Refining a nanobody against a DUF2750 protein from Ferrimonas

The surface that the nanobody covered on this Ferrimonas DUF2750 domain-containing protein was made of acidic loops, short stretches of strand, and a helical region where carboxylates lay beside hydrophobic side chains. All structures and changes in binding described here came from computer prediction, not from laboratory measurement.

Target sequence: MINMNTVSDTVKRFVDATFEGRGFWGLTKGDEWVICDSAQFENADVLPLWSSESAAREHCVEEWEEYEVAMIPLEDFFEIWLNELNQDGVLIGCDWQLSLDGEEIDAMELAKLYQA

Starting nanobody sequence: QVKLEESGGGLVQAGGSLRLSCAASGSLILVKSLGWFRQAPGKEREFVADIYLGDGDTYYADSVKGRFTIYRDNYKNTVYLQMNSLKPEDTAVYYCNAEKRSRGREYWGQGTQVTVSS

Backbone model:
């Protein structure tokens, strides 16, 4: 669990950018969203999201070449996604680079950062 | 939360056809497939057919291959099961199922009765 007082600069910038842009960008094929295994926790799933369309589109390569970029509006995230992600224990990957090494944060912990 | 509502069940004579509908309301954000299971009295619930939301691939139980067809209306978030050449052994309560990508969790509808008379 990430301590609120030690949230990384990457997550802070992700929060600011997604708030300002009013949404999150993820990868889809049809109606299916990309879900990855957590690098940090055994048996945990991660929903990788990006703060800009162009950042997400850079990941439509190799195994994700056939995927499309789609936006999750900020209100949809809080009204619909958050409850589903929390129930399933799905973490959020925040602006991962092509190495796919990056910040993973609990969805509810991420949500708290939007109320500051 | 996904809510699944089945319809289209009823009484039909052997050799006849029936189309079941499953309307999904709410969000399909973590769902990987929609499908149908059935349960006859005194028997275990068994898989019938499903369709994957990513690539649209379909899969069928051996007992229904060639007779049943599953397909989806993307605009209405509705999945259909076209059942042809029905047999008395197809008599069951048919359940719509949504399987989530994360940890294999599922949603179930309340079921619709299909009765095939000989």
């Amino acid at each position: 669990m990430i301590n609120m007082n030690t949230v990384s600069d990457t997550v802070k910038r992700f929060v600011d950018a997604t708030f300002e842009g009013r949404g999150f960008w993820g990868l889809t094929k049809g109606d299916e969203w990309v879900i990855c295994d957590s690098a940090q926790f055994e048996n945990a799933d991660v929903l990788p999201l990006w703060s800009s369309e162009s950042a997400a589109r850079e990941h439509c390569v190799e195994e994700w070449e056939e995927y499309e970029v789609a936006m999750i509006p900020l209100e949809d995230f809080f009204e619909i996604w958050l409850n589903e992600l929390n129930q399933d224990g799905v973490l959020i990957g925040c602006d991962w680079q092509l190495s796919l090494d990056g910040e993973e944060i609990d969805a509810m912990e991420l949500a708290k950062l939007y109320q500051a | 939360q996904v809510k699944l509502e089945e319809s289209g069940g009823g009484l039909v004579q052997a050799g006849g056809s029936l189309r079941l509908s499953c309307a999904a309301s709410g969000s399909l954000i973590l769902v990987k497939s929609l499908g149908w299971f059935r349960q006859a009295p005194g028997k275990e619930r068994e898989f019938v057919a499903d369709i994957y939301l990513g690539d649209g691939d379909t899969y069928y139980a051996d007992s229904v291959k060639g007779r049943f067809t599953i397909y989806r209306d993307n605009y209405k978030n509705t999945v259909y099961l076209q059942m042809n050449s029905l047999k008395p052994e197809d008599t069951a309560v048919y359940y719509c199922n949504a399987e989530k990508r994360s940890r294999g969790r599922e949603y179930w509808g309340q079921g619709t009765q299909v009765t095939v008379s000989s």

Residues are numbered sequentially along each chain, not by an antibody scheme. Mutations always refer to the binder, and each design was built on the current lead, initially the starting nanobody.

The first design was S33A/R101Q. S33, in CDR1, had no stable target contact. R101, in CDR3, lay against target E32 and I35, forming a salt bridge with E32 and a hydrogen bond to the I35 backbone. Per the model, the pair probably enhanced recognition of the target greatly, and it became the current lead. A33 remained out of contact, while Q101 kept the packing and hydrogen-bonded to the backbone of target W33. The amide may have suited this loop better than a charge, although neither mutation was tested alone.

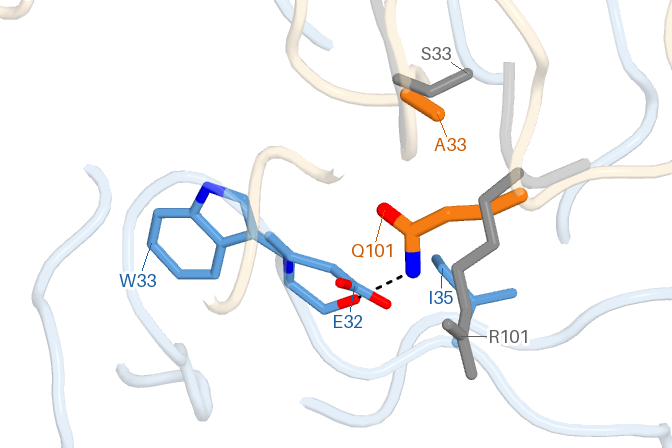
S33A/R101Q near target E32, W33 and I35, with old side chains in gray, new ones in orange and target residues in blue. The close-ups each come from a single predicted structure, whose polar contacts are dashed; the discussion ignores those that don't recur across predictions.

Next came G54H/G104H. G54, in CDR2, shared a backbone hydrogen bond with target G30, and G104, in CDR3, grazed target D88. This pair was predicted to hurt binding. H54 hydrogen-bonded to target E32, H104 found no lasting partner, and binder L53 lost its hold on target D31. Replacing the flexible glycines may have disturbed the loops.

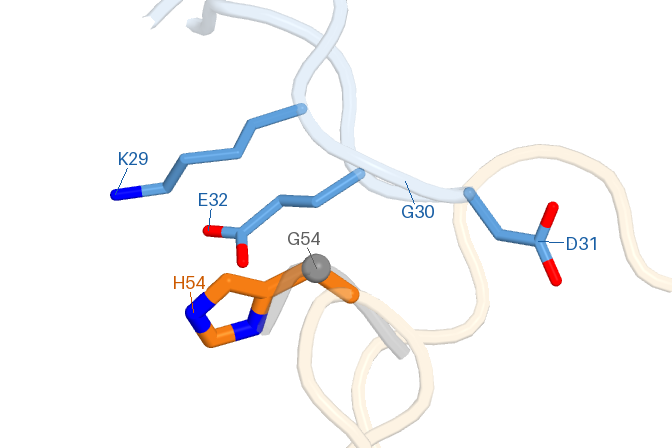
G54H beside target K29, G30, D31 and E32.

L30K/R103L changed L30, a CDR1 residue resting on target E84, and R103, which formed salt bridges with target D37 and D45 and also touched N43 and A44. With these mutations, the predicted affinity fell sharply. No reliable binding pose emerged. Burying a charge at position 30 or removing the arginine's ion pairs could each have been responsible.

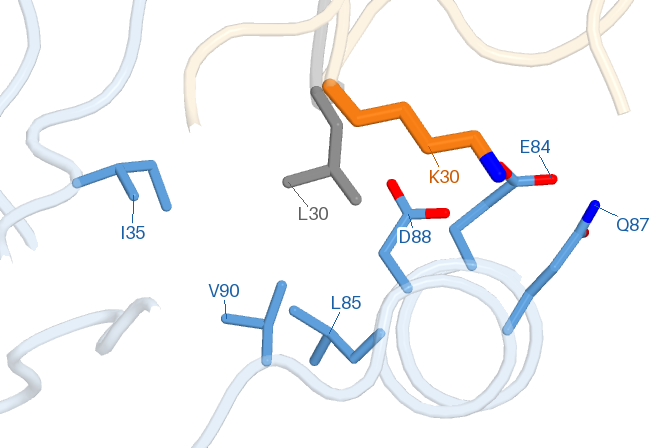
L30K overlaid on the earlier design's pose, near target I35, E84, L85 and D88.

In L34M/K100G, L34 of CDR1 had been clear of the target, whereas K100 of CDR3 had formed a salt bridge with target D88. The pair made modelled binding much weaker. Neither new residue held a contact, and packing on target D31 and E32 was lost elsewhere. The missing salt bridge was the likelier cause.

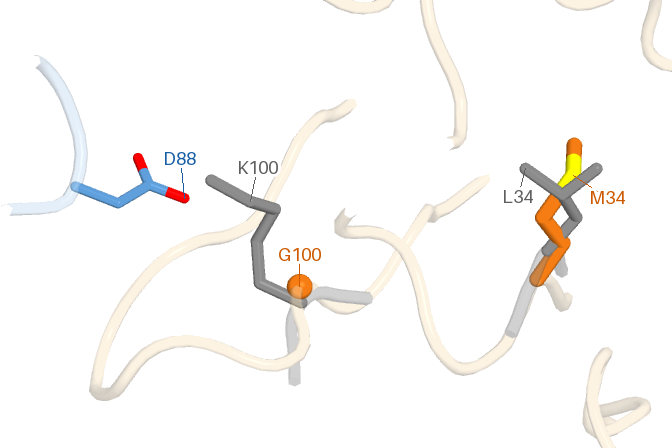
L34M/K100G with target D88.

S102A altered a CDR3 serine that lay against target D88 and hydrogen-bonded to it. When it was applied, predicted binding went up, and this design became the current lead. A102 still rested on D88, without the hydrogen bond. Burying a hydroxyl costs it its water partners, and the bond may not have repaid that cost.

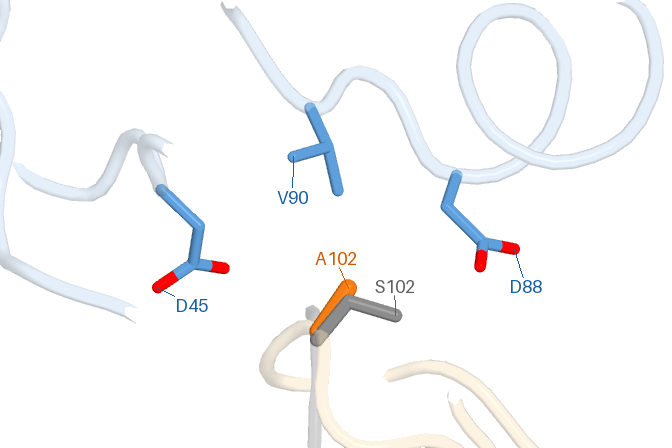
S102A among target D45, D88 and V90.

L34M/R105L combined the noncontacting position 34 with CDR3's R105, which leaned on target D88 and hydrogen-bonded to the Q87 backbone. Carrying both mutations, the binder formed a predicted interaction that roughly matched that of the current lead, which was retained. M34 made no contact, and L105 kept only the packing. The hydrogen bond thus seemed dispensable, and the tolerance of M34 pointed further to K100G as the source of the earlier loss.

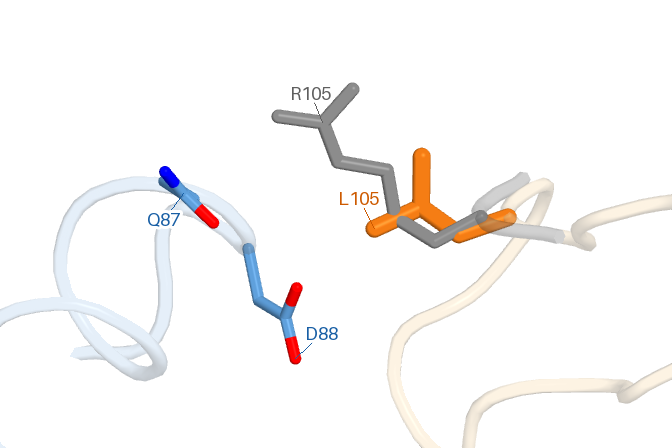
R105L beside target Q87 and D88.

Y52N/L53F lay in CDR2, where Y52 had no regular partner and L53 met target D31 through packing and a hydrogen bond between backbones. Per the model, the pair probably left recognition intact, and the current lead stood. N52 brushed target E32, and F53 preserved the leucine's contacts.

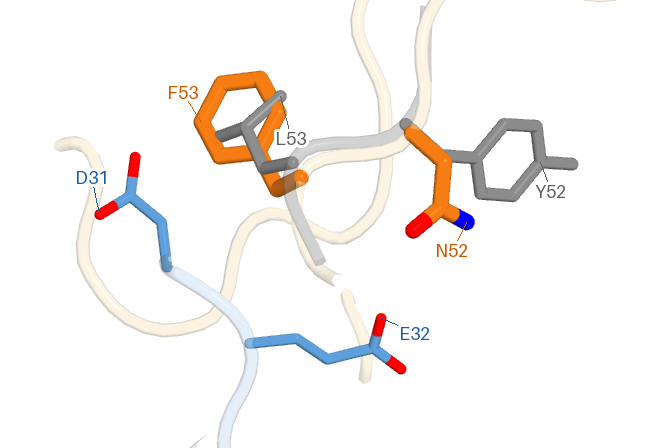
Y52N/L53F near target D31 and E32.

L53F alone replaced the same leucine against target D31. It did not appreciably change predicted binding and was not kept. F53 again held D31, plausibly because a bond between backbones depends little on the side chain.

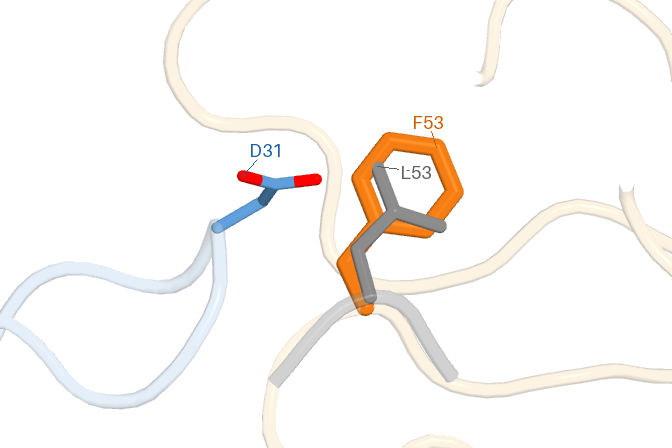
L53F beside target D31.

S27T/K100G changed a CDR1 serine touching target E84 and the lysine that, in the current lead, bridged to both E84 and D88. With this pair, the computed affinity fell. T27 still touched E84, but G100 contacted nothing, and binder L30 shifted away from target W33, I35 and W81. Binder R105 gained a salt bridge to D88, which apparently could not substitute for the lysine.

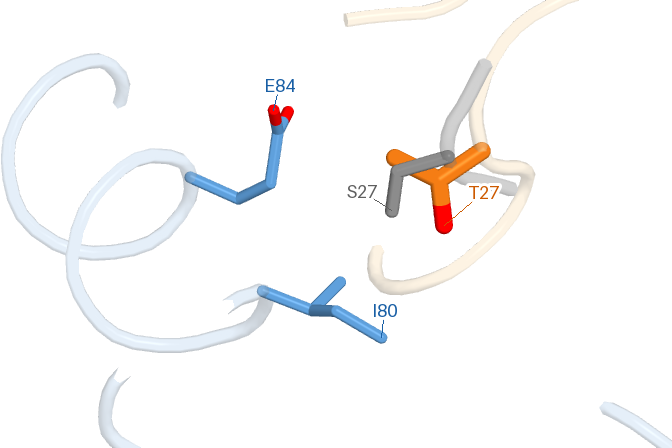
S27T near target I80 and E84.

L30N replaced the leucine that now nestled against target W33, I35 and W81. It made predicted binding far weaker. The model could no longer place the binder reliably, suggesting that a polar amide was a poor partner for this hydrophobic patch.

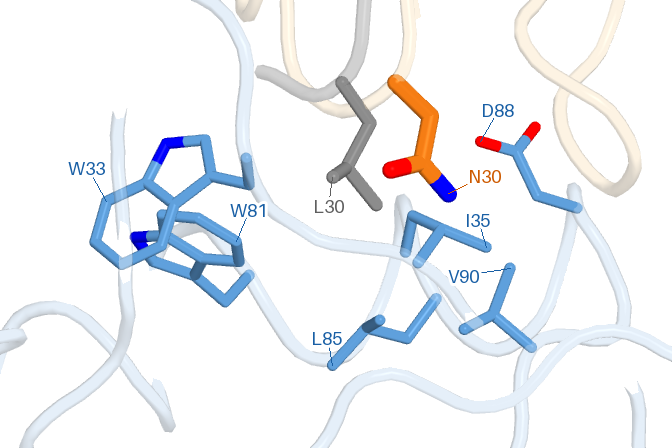
L30N overlaid on the earlier design's pose, near target W33, I35, W81 and L85.

Q101I/A102S changed the glutamine that lay along target E32, W33 and I35 and bonded to the W33 backbone, together with the alanine on target D88. When both were applied, modelled binding went down. I101 kept the packing without the hydrogen bond, while S102 regained its bond to D88. Restoring the less favored serine probably contributed, so the isoleucine's share was uncertain.

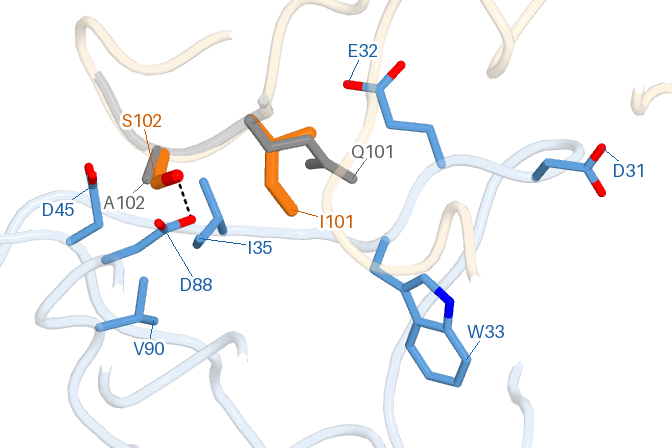
Q101I/A102S with target E32, W33, I35 and D88.

Y52N alone exchanged the CDR2 tyrosine that had no persistent target contact. Carrying it, the binder was predicted to interact about as well as the current lead, which stayed in place. N52 only skimmed target E32, consistent with a peripheral position.

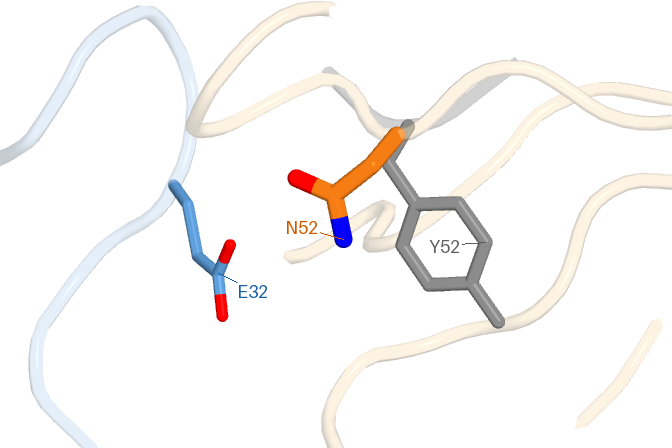
Y52N near target E32.

Q101T/R105K replaced the glutamine on the target's E32–I35 stretch and the arginine on target Q87 and D88. Per the model, the pair probably impaired recognition. T101 reached only I35, K105 touched only D88, and neither hydrogen-bonded to the target backbone. Since leucine had been tolerated at position 105, the short threonine was the stronger suspect.

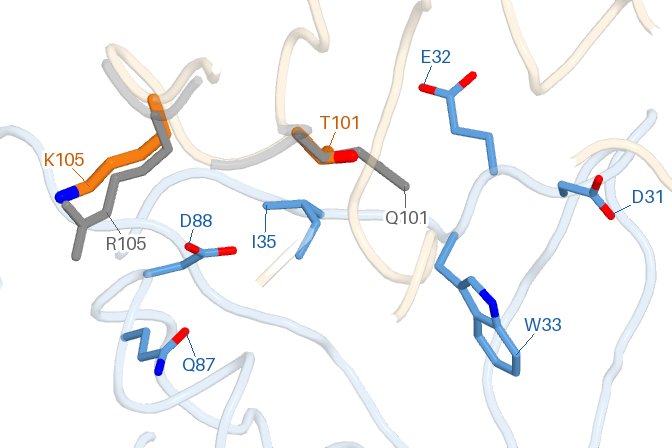
Q101T/R105K with target E32, W33, I35, Q87 and D88.

L30F/K100R enlarged both the leucine on target W33, I35 and W81 and the lysine paired with target E84 and D88. This combination was predicted to hurt binding badly. F30 left W33 while reaching target L47, L85 and V90, and R100 bridged only to D88. Binder I29, L53 and Q101 also lost packing, so the extra bulk at either position may have displaced the binder.

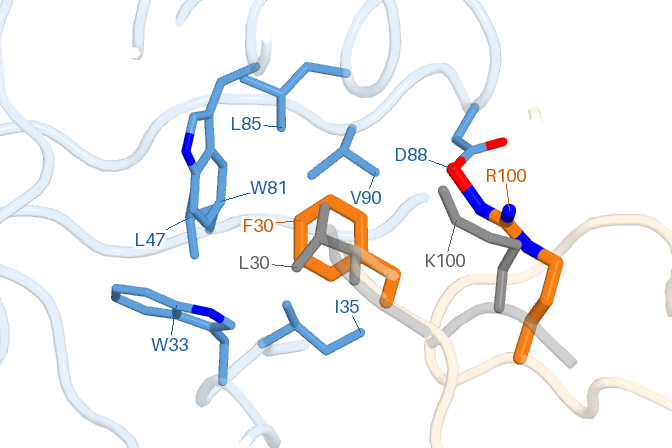
L30F/K100R among target W33, I35, L47, W81, L85, D88 and V90.

I29V/K100F changed a CDR1 isoleucine lying on target I80, W81 and E84, along with the lysine bridging E84 and D88. With these mutations, the predicted affinity dropped steeply. V29 no longer reached I80, and F100 made only glancing contact with the carboxylates. Lost charge pairing and reduced packing could both have contributed.

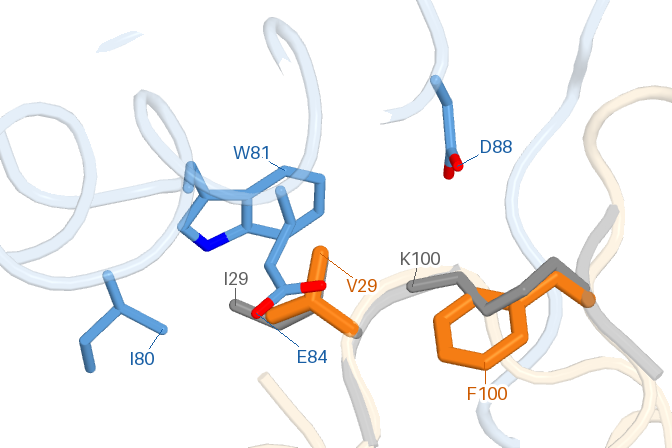
I29V/K100F near target I80, W81, E84 and D88.

Q101L replaced only the glutamine that touched target E32, W33 and I35 and bonded to the W33 backbone. It made computed binding weaker. L101 touched the same residues but could not form that bond, and binder L30 slipped off W33 and I35. Isoleucine and threonine had also lacked the bond, suggesting that the amide helped position the binder.

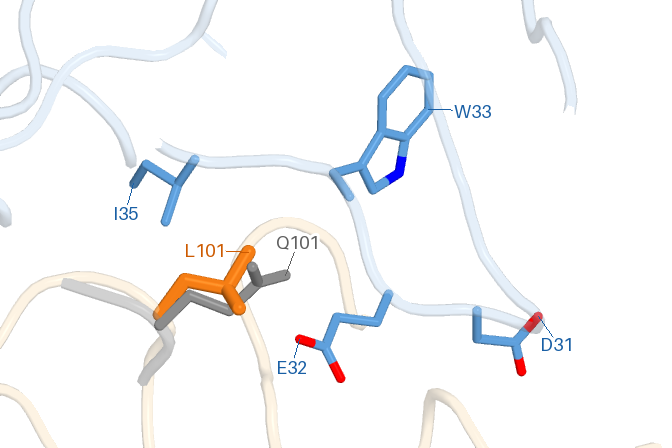
Q101L beside target D31, E32, W33 and I35.

The best design overall was S33A/R101Q/S102A, which had a confidently modelled interface and was predicted to bind far better than the starting nanobody.

Final nanobody sequence: QVKLEESGGGLVQAGGSLRLSCAASGSLILVKALGWFRQAPGKEREFVADIYLGDGDTYYADSVKGRFTIYRDNYKNTVYLQMNSLKPEDTAVYYCNAEKQARGREYWGQGTQVTVSS

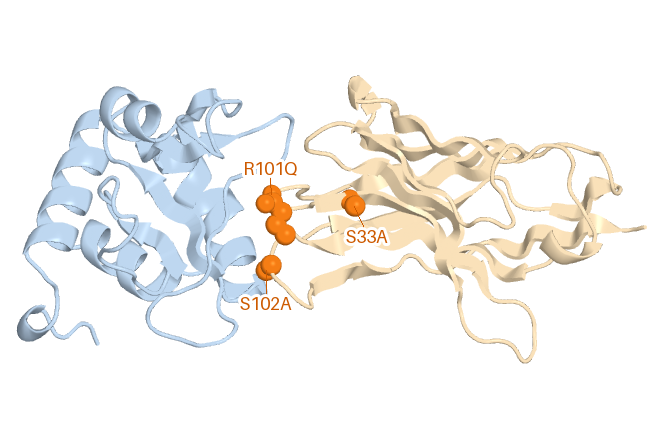
The final complex, with the target in pale blue, the binder in pale orange and side chains differing from the start as orange spheres.

Taken together, the predictions favored a binder that paired aliphatic packing with well-placed charges. Binder I29 and L30 covered the target's hydrophobic patch of W33, I35, I80 and W81. K100 met target E84 and D88, and R103 met D37 and D45, although the support for I29 and both basic residues came only from paired mutations. Position 101 favored glutamine, able to reach the target W33 backbone, and position 102 favored alanine over serine against D88. Binder L53 and framework R72 held target D31, while positions 34, 52, 53 and 105 tolerated the substitutions tried without any gain.

The predictions argued against a polar residue at position 30, an aliphatic one at 101, and replacing the lysine at 100. More tentatively, they disfavored extra bulk at 30, removing the arginine at 103, and histidines in place of G54 and G104.